# Mutating a nanobody against a CARD domain-containing protein from Silurus

The target is a CARD domain-containing protein from Silurus, shown as what may be one domain of it: MAAEQLSKVRLCLIESVNVAALNDLIDCLRAIDPPVLSNREANQIQQGHQVTEDKTGLLVDMVSKKGNNASTHLFDILKLRHRDIFQGLPLDQAVDRNSYEHMDTNQYNYR

The starting binder is a 113-residue nanobody: QVQLQESGGGLVQPGGSLRLSCAASGTIVSDTFMGWYRQAPGKERELVASISVSGLIRYAESVEGRFTISRDNVKNTLYLQMNSLKPEDTAMYYCRDQLTQSWGQGTQVTVSS

Numbering is sequential along each chain. The site comprises the target's helical residues Cys28, Ala31, Asn69, Thr72, His73, Asp76, Ile77, Leu80 and Arg81, and a loop formed by Ile32, Asp33 and Pro34. All structures and outcomes here reflect a computer model's reading of the interface, and none is an experimental measurement. Each round mutates the current lead, initially the starting nanobody, and is compared with it.

## Round 1: Ser30 to Gly

The binder's Ser30, in CDR1, makes no stable contact with the target. With Gly, predicted affinity is essentially unchanged, and the lead stays. The binder moves, but Gly makes no lasting contact either, so this side chain probably contributes little.

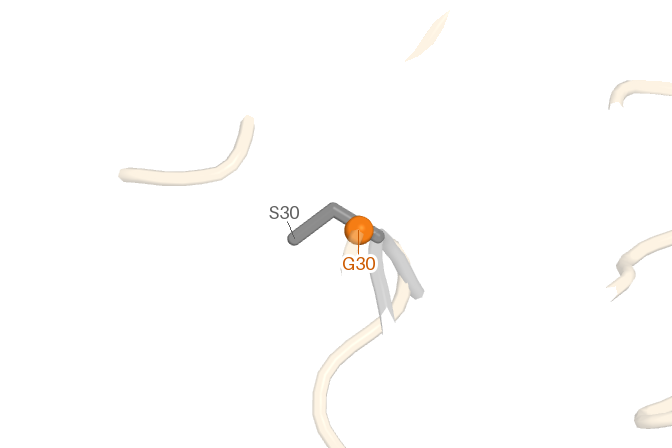
Ser30 to Gly, with no target residue near enough to draw; close-ups show old side chains in gray, new ones in orange and target residues in blue. Throughout, dashed lines are the polar contacts of just the one model drawn; some don't hold up in repeat predictions, and the text doesn't count them.

## Round 2: Phe33 to Tyr

Phe33, in the binder's CDR1, rests against the target's Ile32, His73 and Ile77. Adding a hydroxyl brings a large predicted loss. Tyr keeps those neighbors and hydrogen-bonds to His73's side chain and backbone, but the binder shifts and its Val53 leaves target Asp76. Accommodating the hydroxyl may cost more than the bonds return.

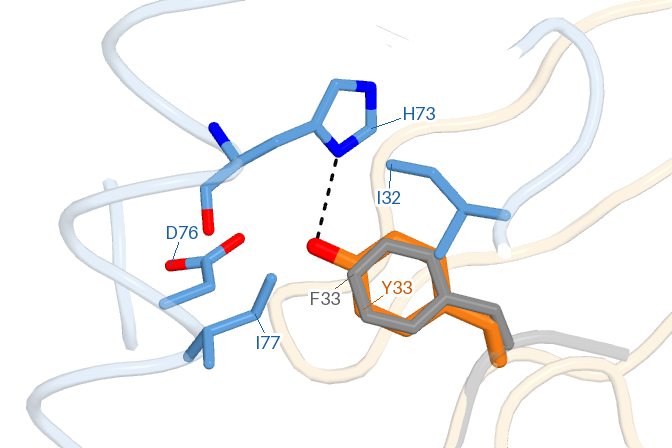
Phe33 to Tyr, with target Ile32, His73, Asp76 and Ile77.

## Round 3: Ser52 to Val

The binder's Ser52, in CDR2, only grazes target His73 and Asp76. The Val variant is expected to be a much weaker binder. In an altered pose, Val meets target Tyr100 and binder Gln101 reaches target Ala31. However, binder Val53 and Ser54 give up contact and hydrogen bonding, respectively, with Asp76, and Leu56 leaves target Asn69. A larger side chain here seems to unseat CDR2.

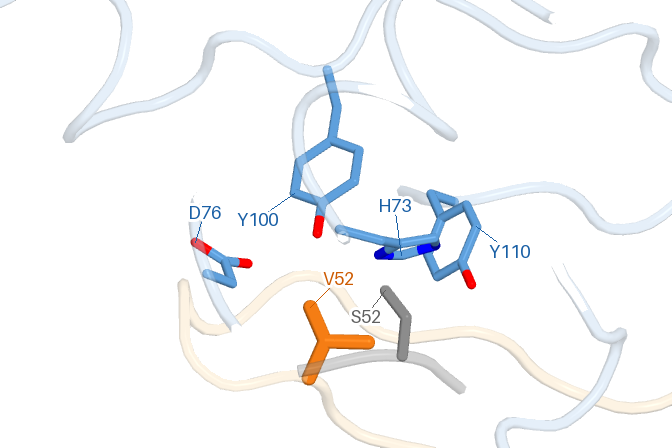
Ser52 to Val, beside target His73, Asp76, Tyr100 and Tyr110.

## Round 4: Gln98 to Gly

In CDR3, the binder's Gln98 lies against target Asp33 and hydrogen-bonds to its backbone. Predicted affinity decreases sharply with Gly. No reliable pose emerges, plausibly because removing the side chain releases an anchor on the target loop.

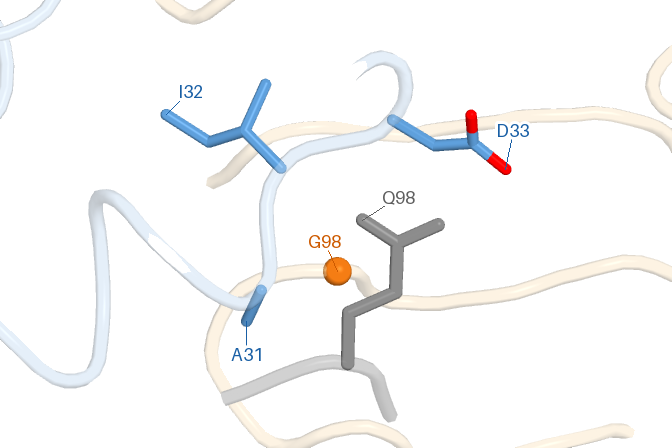
Gln98 to Gly, near target Ala31, Ile32 and Asp33.

## Round 5: Gln98 to Met

Met is similar in length to Gln98 but lacks the amide that bonds to the target's Asp33 backbone. This variant also ranks far worse in the prediction. The repositioned binder sets Met against Ile32 and Asp33 without that hydrogen bond, suggesting that packing cannot replace the amide.

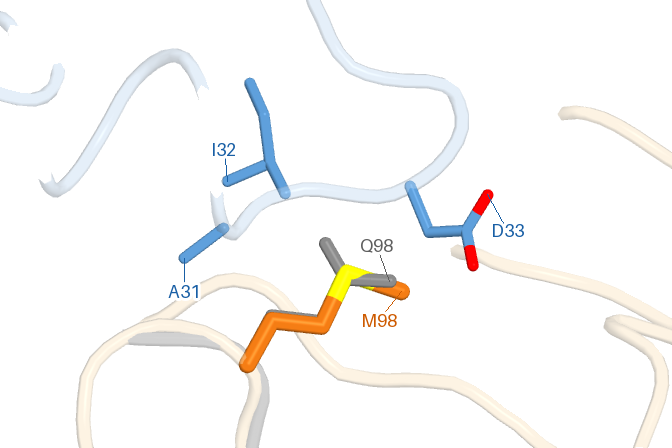
Gln98 to Met, with the old binder overlaid on the new pose and target Ala31, Ile32 and Asp33 drawn.

## Round 6: Leu56 to Trp

The binder's Leu56, in CDR2, sits against target Asn69 and Thr72. Trp gives a predicted loss. The binder adjusts, and the ring touches Asn69 and His73 but misses Thr72. It may be too broad to settle against this helix.

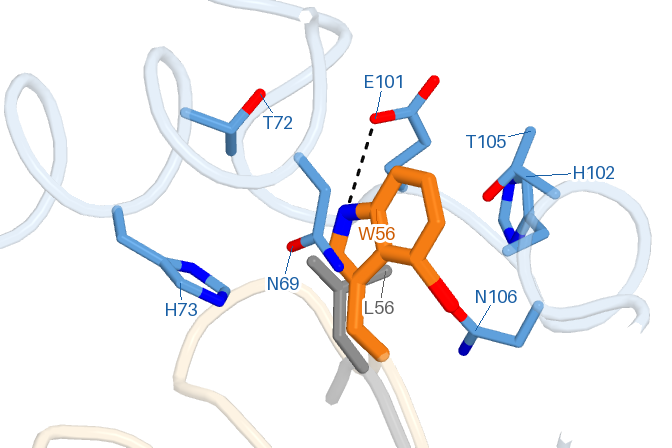
Leu56 to Trp, with target Asn69, Thr72 and His73 among the residues drawn.

## Round 7: Ser52 to Asp

This mutation puts a negative charge where Ser52 skims target His73 and Asp76. The result is expected to be a weaker binder. Asp only brushes His73, and in the changed pose binder Gln101 gains target Ala31, while Phe33 loses Ile77 and Leu56 loses Asn69. Added size is a likely cause, perhaps with repulsion from Asp76.

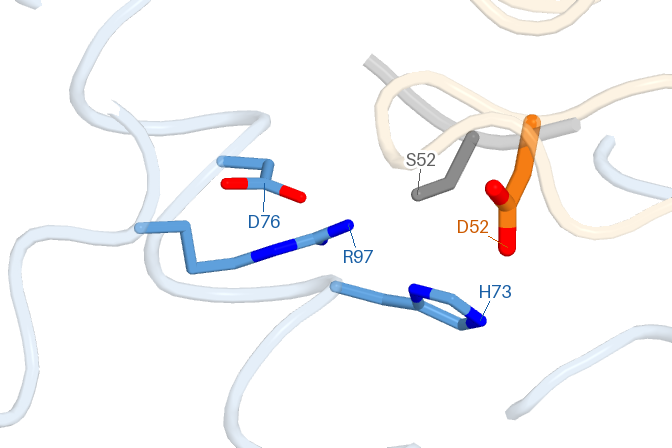
Ser52 to Asp, beside target His73, Asp76 and Arg97.

## Round 8: Phe33 to Glu

Glu replaces the binder ring that contacts target Ile32, His73 and Ile77. Predicted affinity falls steeply. The model cannot place the binder with confidence, consistent with the cost of burying a charge against isoleucines.

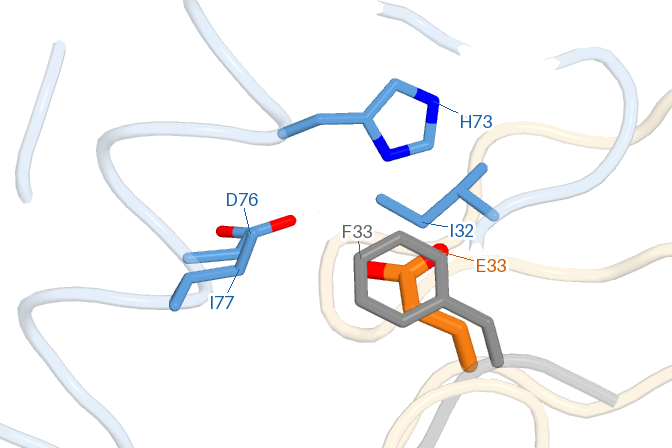
Phe33 to Glu, with target Ile32, His73, Asp76 and Ile77.

## Round 9: Ser52 to Lys

Lys brings a long, positive side chain to where Ser52 lightly touches target His73 and Asp76. The predicted loss is large, and no dependable pose is found. Since both charges fare poorly here, limited room is a likelier explanation than charge alone.

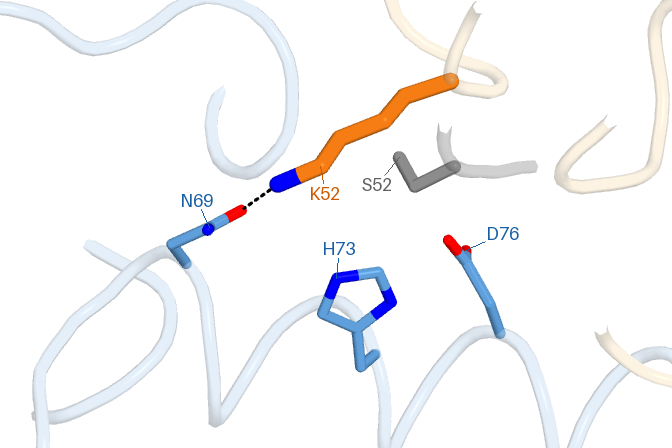
Ser52 to Lys, near target Asn69, His73 and Asp76.

## Round 10: Arg58 to Ser

The binder's Arg58, in CDR2, leans on target Pro34. With Ser, predicted affinity increases, and this variant becomes the current lead. Ser hardly reaches Pro34, but the binder resettles and its Ser50 gains a hydrogen bond to the target's Asp33 backbone. Removing the long side chain may let the loop come closer.

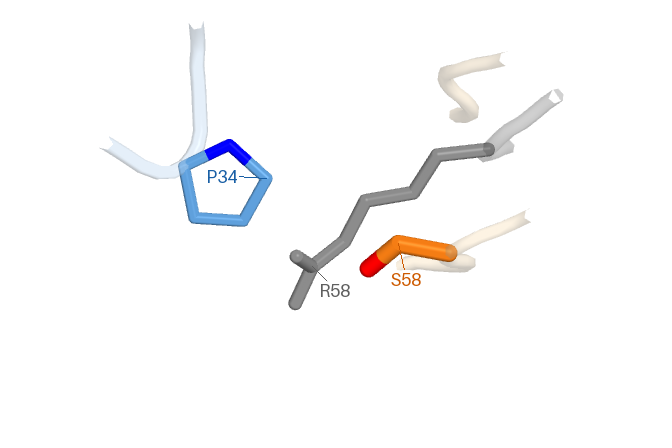
Arg58 to Ser, next to target Pro34.

## Round 11: Leu56 to Tyr

In the current lead, Leu56 contacts target Asn69, Thr72 and His73. The Tyr variant ranks worse in the prediction. It hydrogen-bonds to Asn69 and keeps His73, and a change in pose brings binder Val53 onto target Leu80. Like Trp, though, it misses Thr72, suggesting that large rings fit poorly.

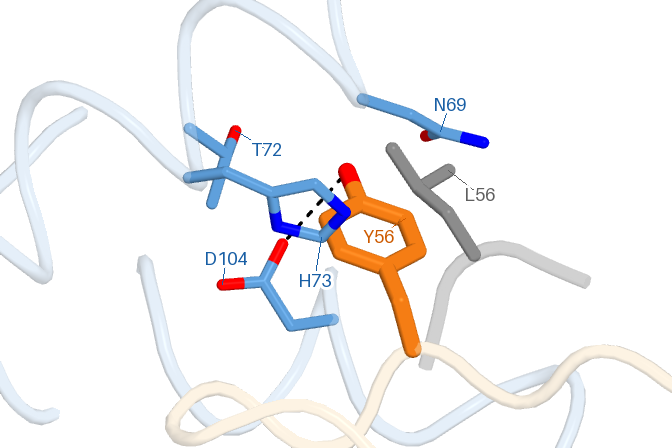
Leu56 to Tyr, with target Asn69, Thr72, His73 and Asp104.

## Round 12: Phe33 to Leu

Leu offers a smaller hydrophobic group where Phe33 meets target Ile32, His73 and Ile77. A much weaker binder is expected. Leu falls short of Ile77, and the displaced binder loses the Ser50 bond to target Asp33 and the Ser54 backbone bond to Asp76. The ring's reach probably helps position CDR2.

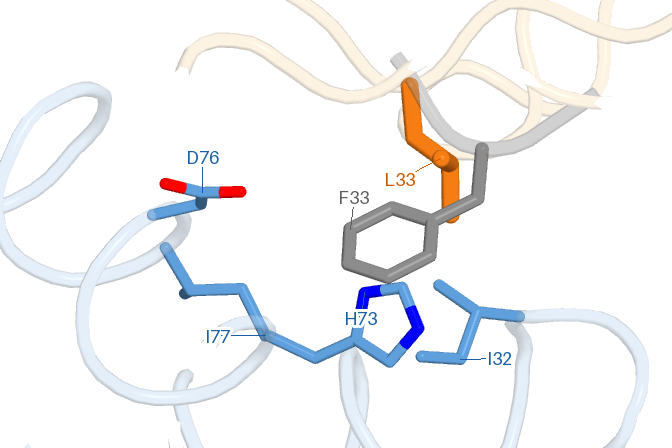
Phe33 to Leu, with target Ile32, His73, Asp76 and Ile77.

## Round 13: Leu56 to Ile

Ile moves the branch point of the side chain lying on target Asn69, Thr72 and His73. This brings a predicted gain, and Ile56 joins Ser58 in the current lead. The pose adjusts but the residue keeps the same neighbors, so the contacts do not explain the gain. Ile may simply fit more snugly.

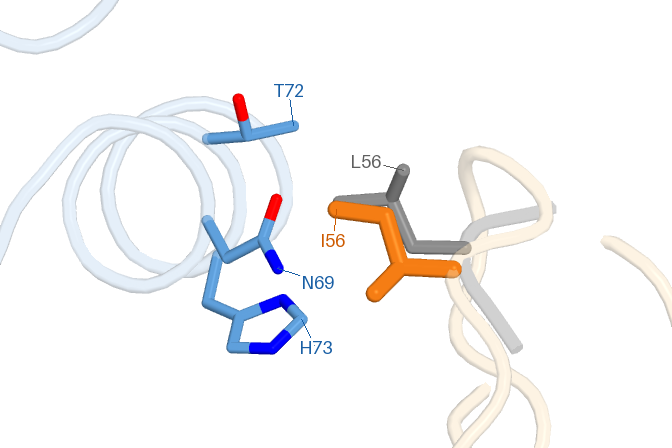
Leu56 to Ile, against target Asn69, Thr72 and His73.

## Round 14: Ser52 to Asn

The binder's Ser52 now has only a glancing contact with target His73. With Asn, predicted affinity decreases greatly. Asn lies against His73 and hydrogen-bonds to both it and Asp76, so the contacts alone do not account for the loss. Every replacement tried is larger than Ser, which again suggests crowding.

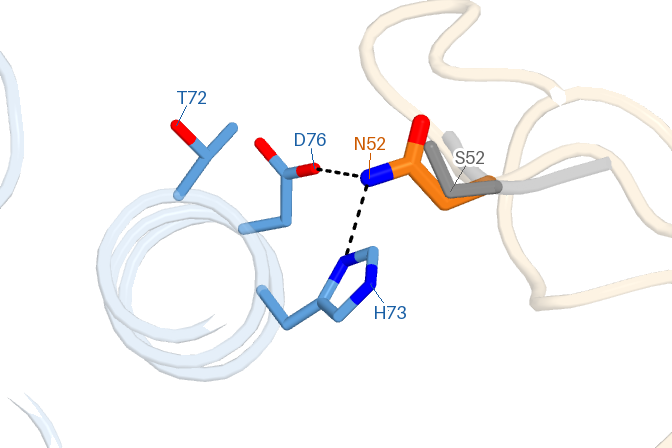
Ser52 to Asn, beside target Thr72, His73 and Asp76.

## Round 15: Phe33 to Leu with Ile56 present

This mutation recurs in the updated lead, where Phe33 still touches target Ile32, His73 and Ile77. The predicted loss is again large. Ile77 and the same Ser50 and Ser54 bonds are lost as the binder moves. Its Leu99 trades target Cys28 for Leu80 and a backbone hydrogen bond to Arg81, which apparently cannot make up for the missing ring.

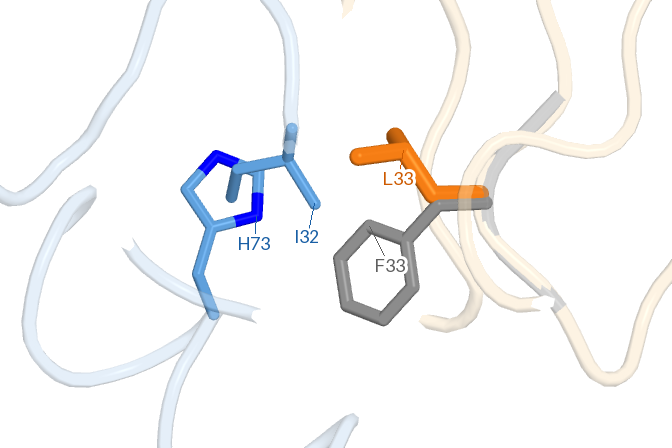
Phe33 to Leu, with the old binder overlaid on the new pose and target Ile32 and His73 drawn.

## Round 16: Ser50 to Tyr

The binder's Ser50, in CDR2, hydrogen-bonds to the target's Asp33 backbone. Tyr ranks far worse in the prediction. It gives up that bond and rests on Pro34, which binder Ser58 no longer contacts. The ring probably obstructs a close approach to the loop.

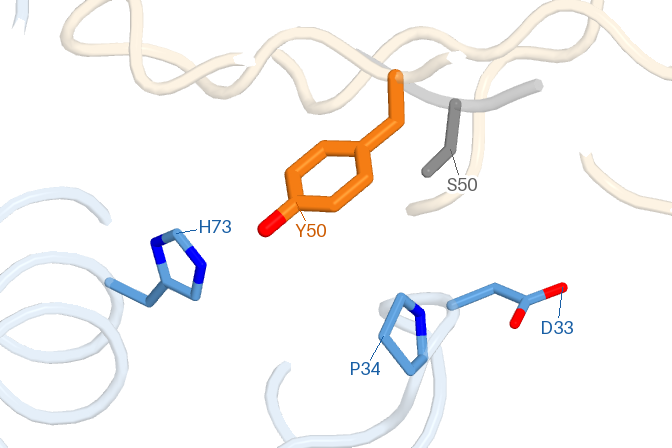
Ser50 to Tyr, with target Asp33, Pro34 and His73.

## Round 17: Val53 to Pro

Val53, in the binder's CDR2, contacts target Asp76 and Leu80. The Pro variant is expected to be a stronger binder and becomes the current lead. Pro retains only Asp76, but binder Phe33 now also reaches Asp76, and Leu99 gains target Ile32. Proline's constrained backbone may hold CDR2 in a favorable shape.

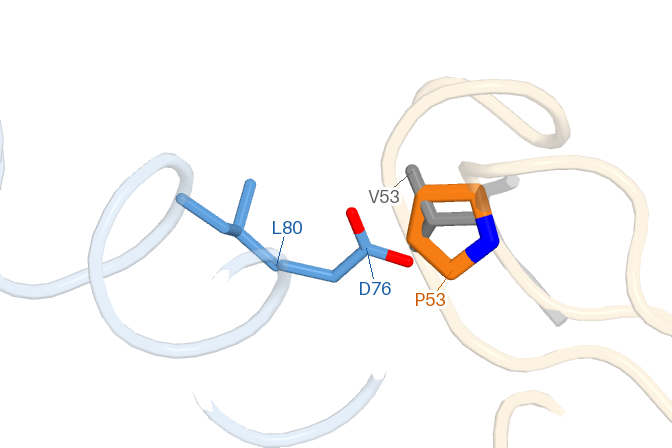
Val53 to Pro, near target Asp76 and Leu80.

## The final design

The best design carries Arg58 to Ser, Leu56 to Ile and Val53 to Pro. Its interface is modelled with confidence, and its predicted affinity is far higher than that of the starting nanobody.

Its sequence is: QVQLQESGGGLVQPGGSLRLSCAASGTIVSDTFMGWYRQAPGKERELVASISPSGIISYAESVEGRFTISRDNVKNTLYLQMNSLKPEDTAMYYCRDQLTQSWGQGTQVTVSS

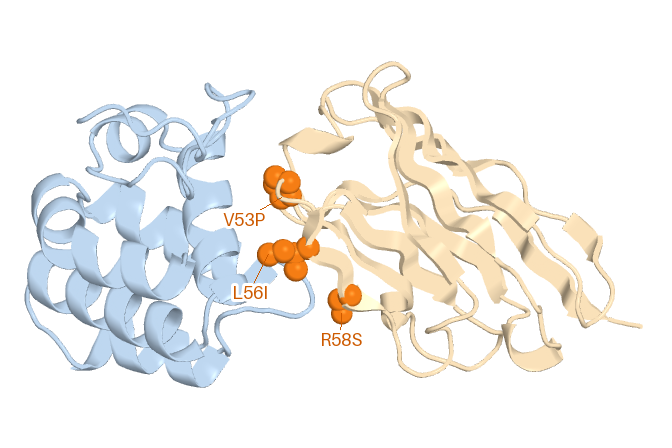
The final complex, with the target in pale blue, the binder in pale orange and side chains that differ from the start as orange spheres.

## What the target wants from a binder

On the target's helical surface, the predictions favor Phe at binder position 33, spanning His73, Asp76, Ile77 and the loop's Ile32. CDR2 does best with compact residues: Ser52 near His73, Pro53 against Asp76, and Ile56 along Asn69, Thr72 and His73. Ser54 adds hydrogen bonds to Asp76.

At the target loop, they favor polar groups that reach the Asp33 backbone, supplied by binder Gln98 and Ser50, and a small Ser58 beside Pro34. Framework Tyr37 hydrogen-bonds to Asp33, Leu47 lies against Asp33 and Pro34, and CDR3 Leu99 covers Cys28 and Ile32. These binder residues, like Ser54, were never varied, so their preferences remain unknown.

The predictions disfavor Tyr, Leu or Glu at 33, loss of the amide at 98, larger residues at 52, and bulky rings at 50 or 56. Extra hydrogen bonds are a poor guide on their own: Tyr33, Asn52 and Tyr56 each add them, yet each lowers predicted affinity.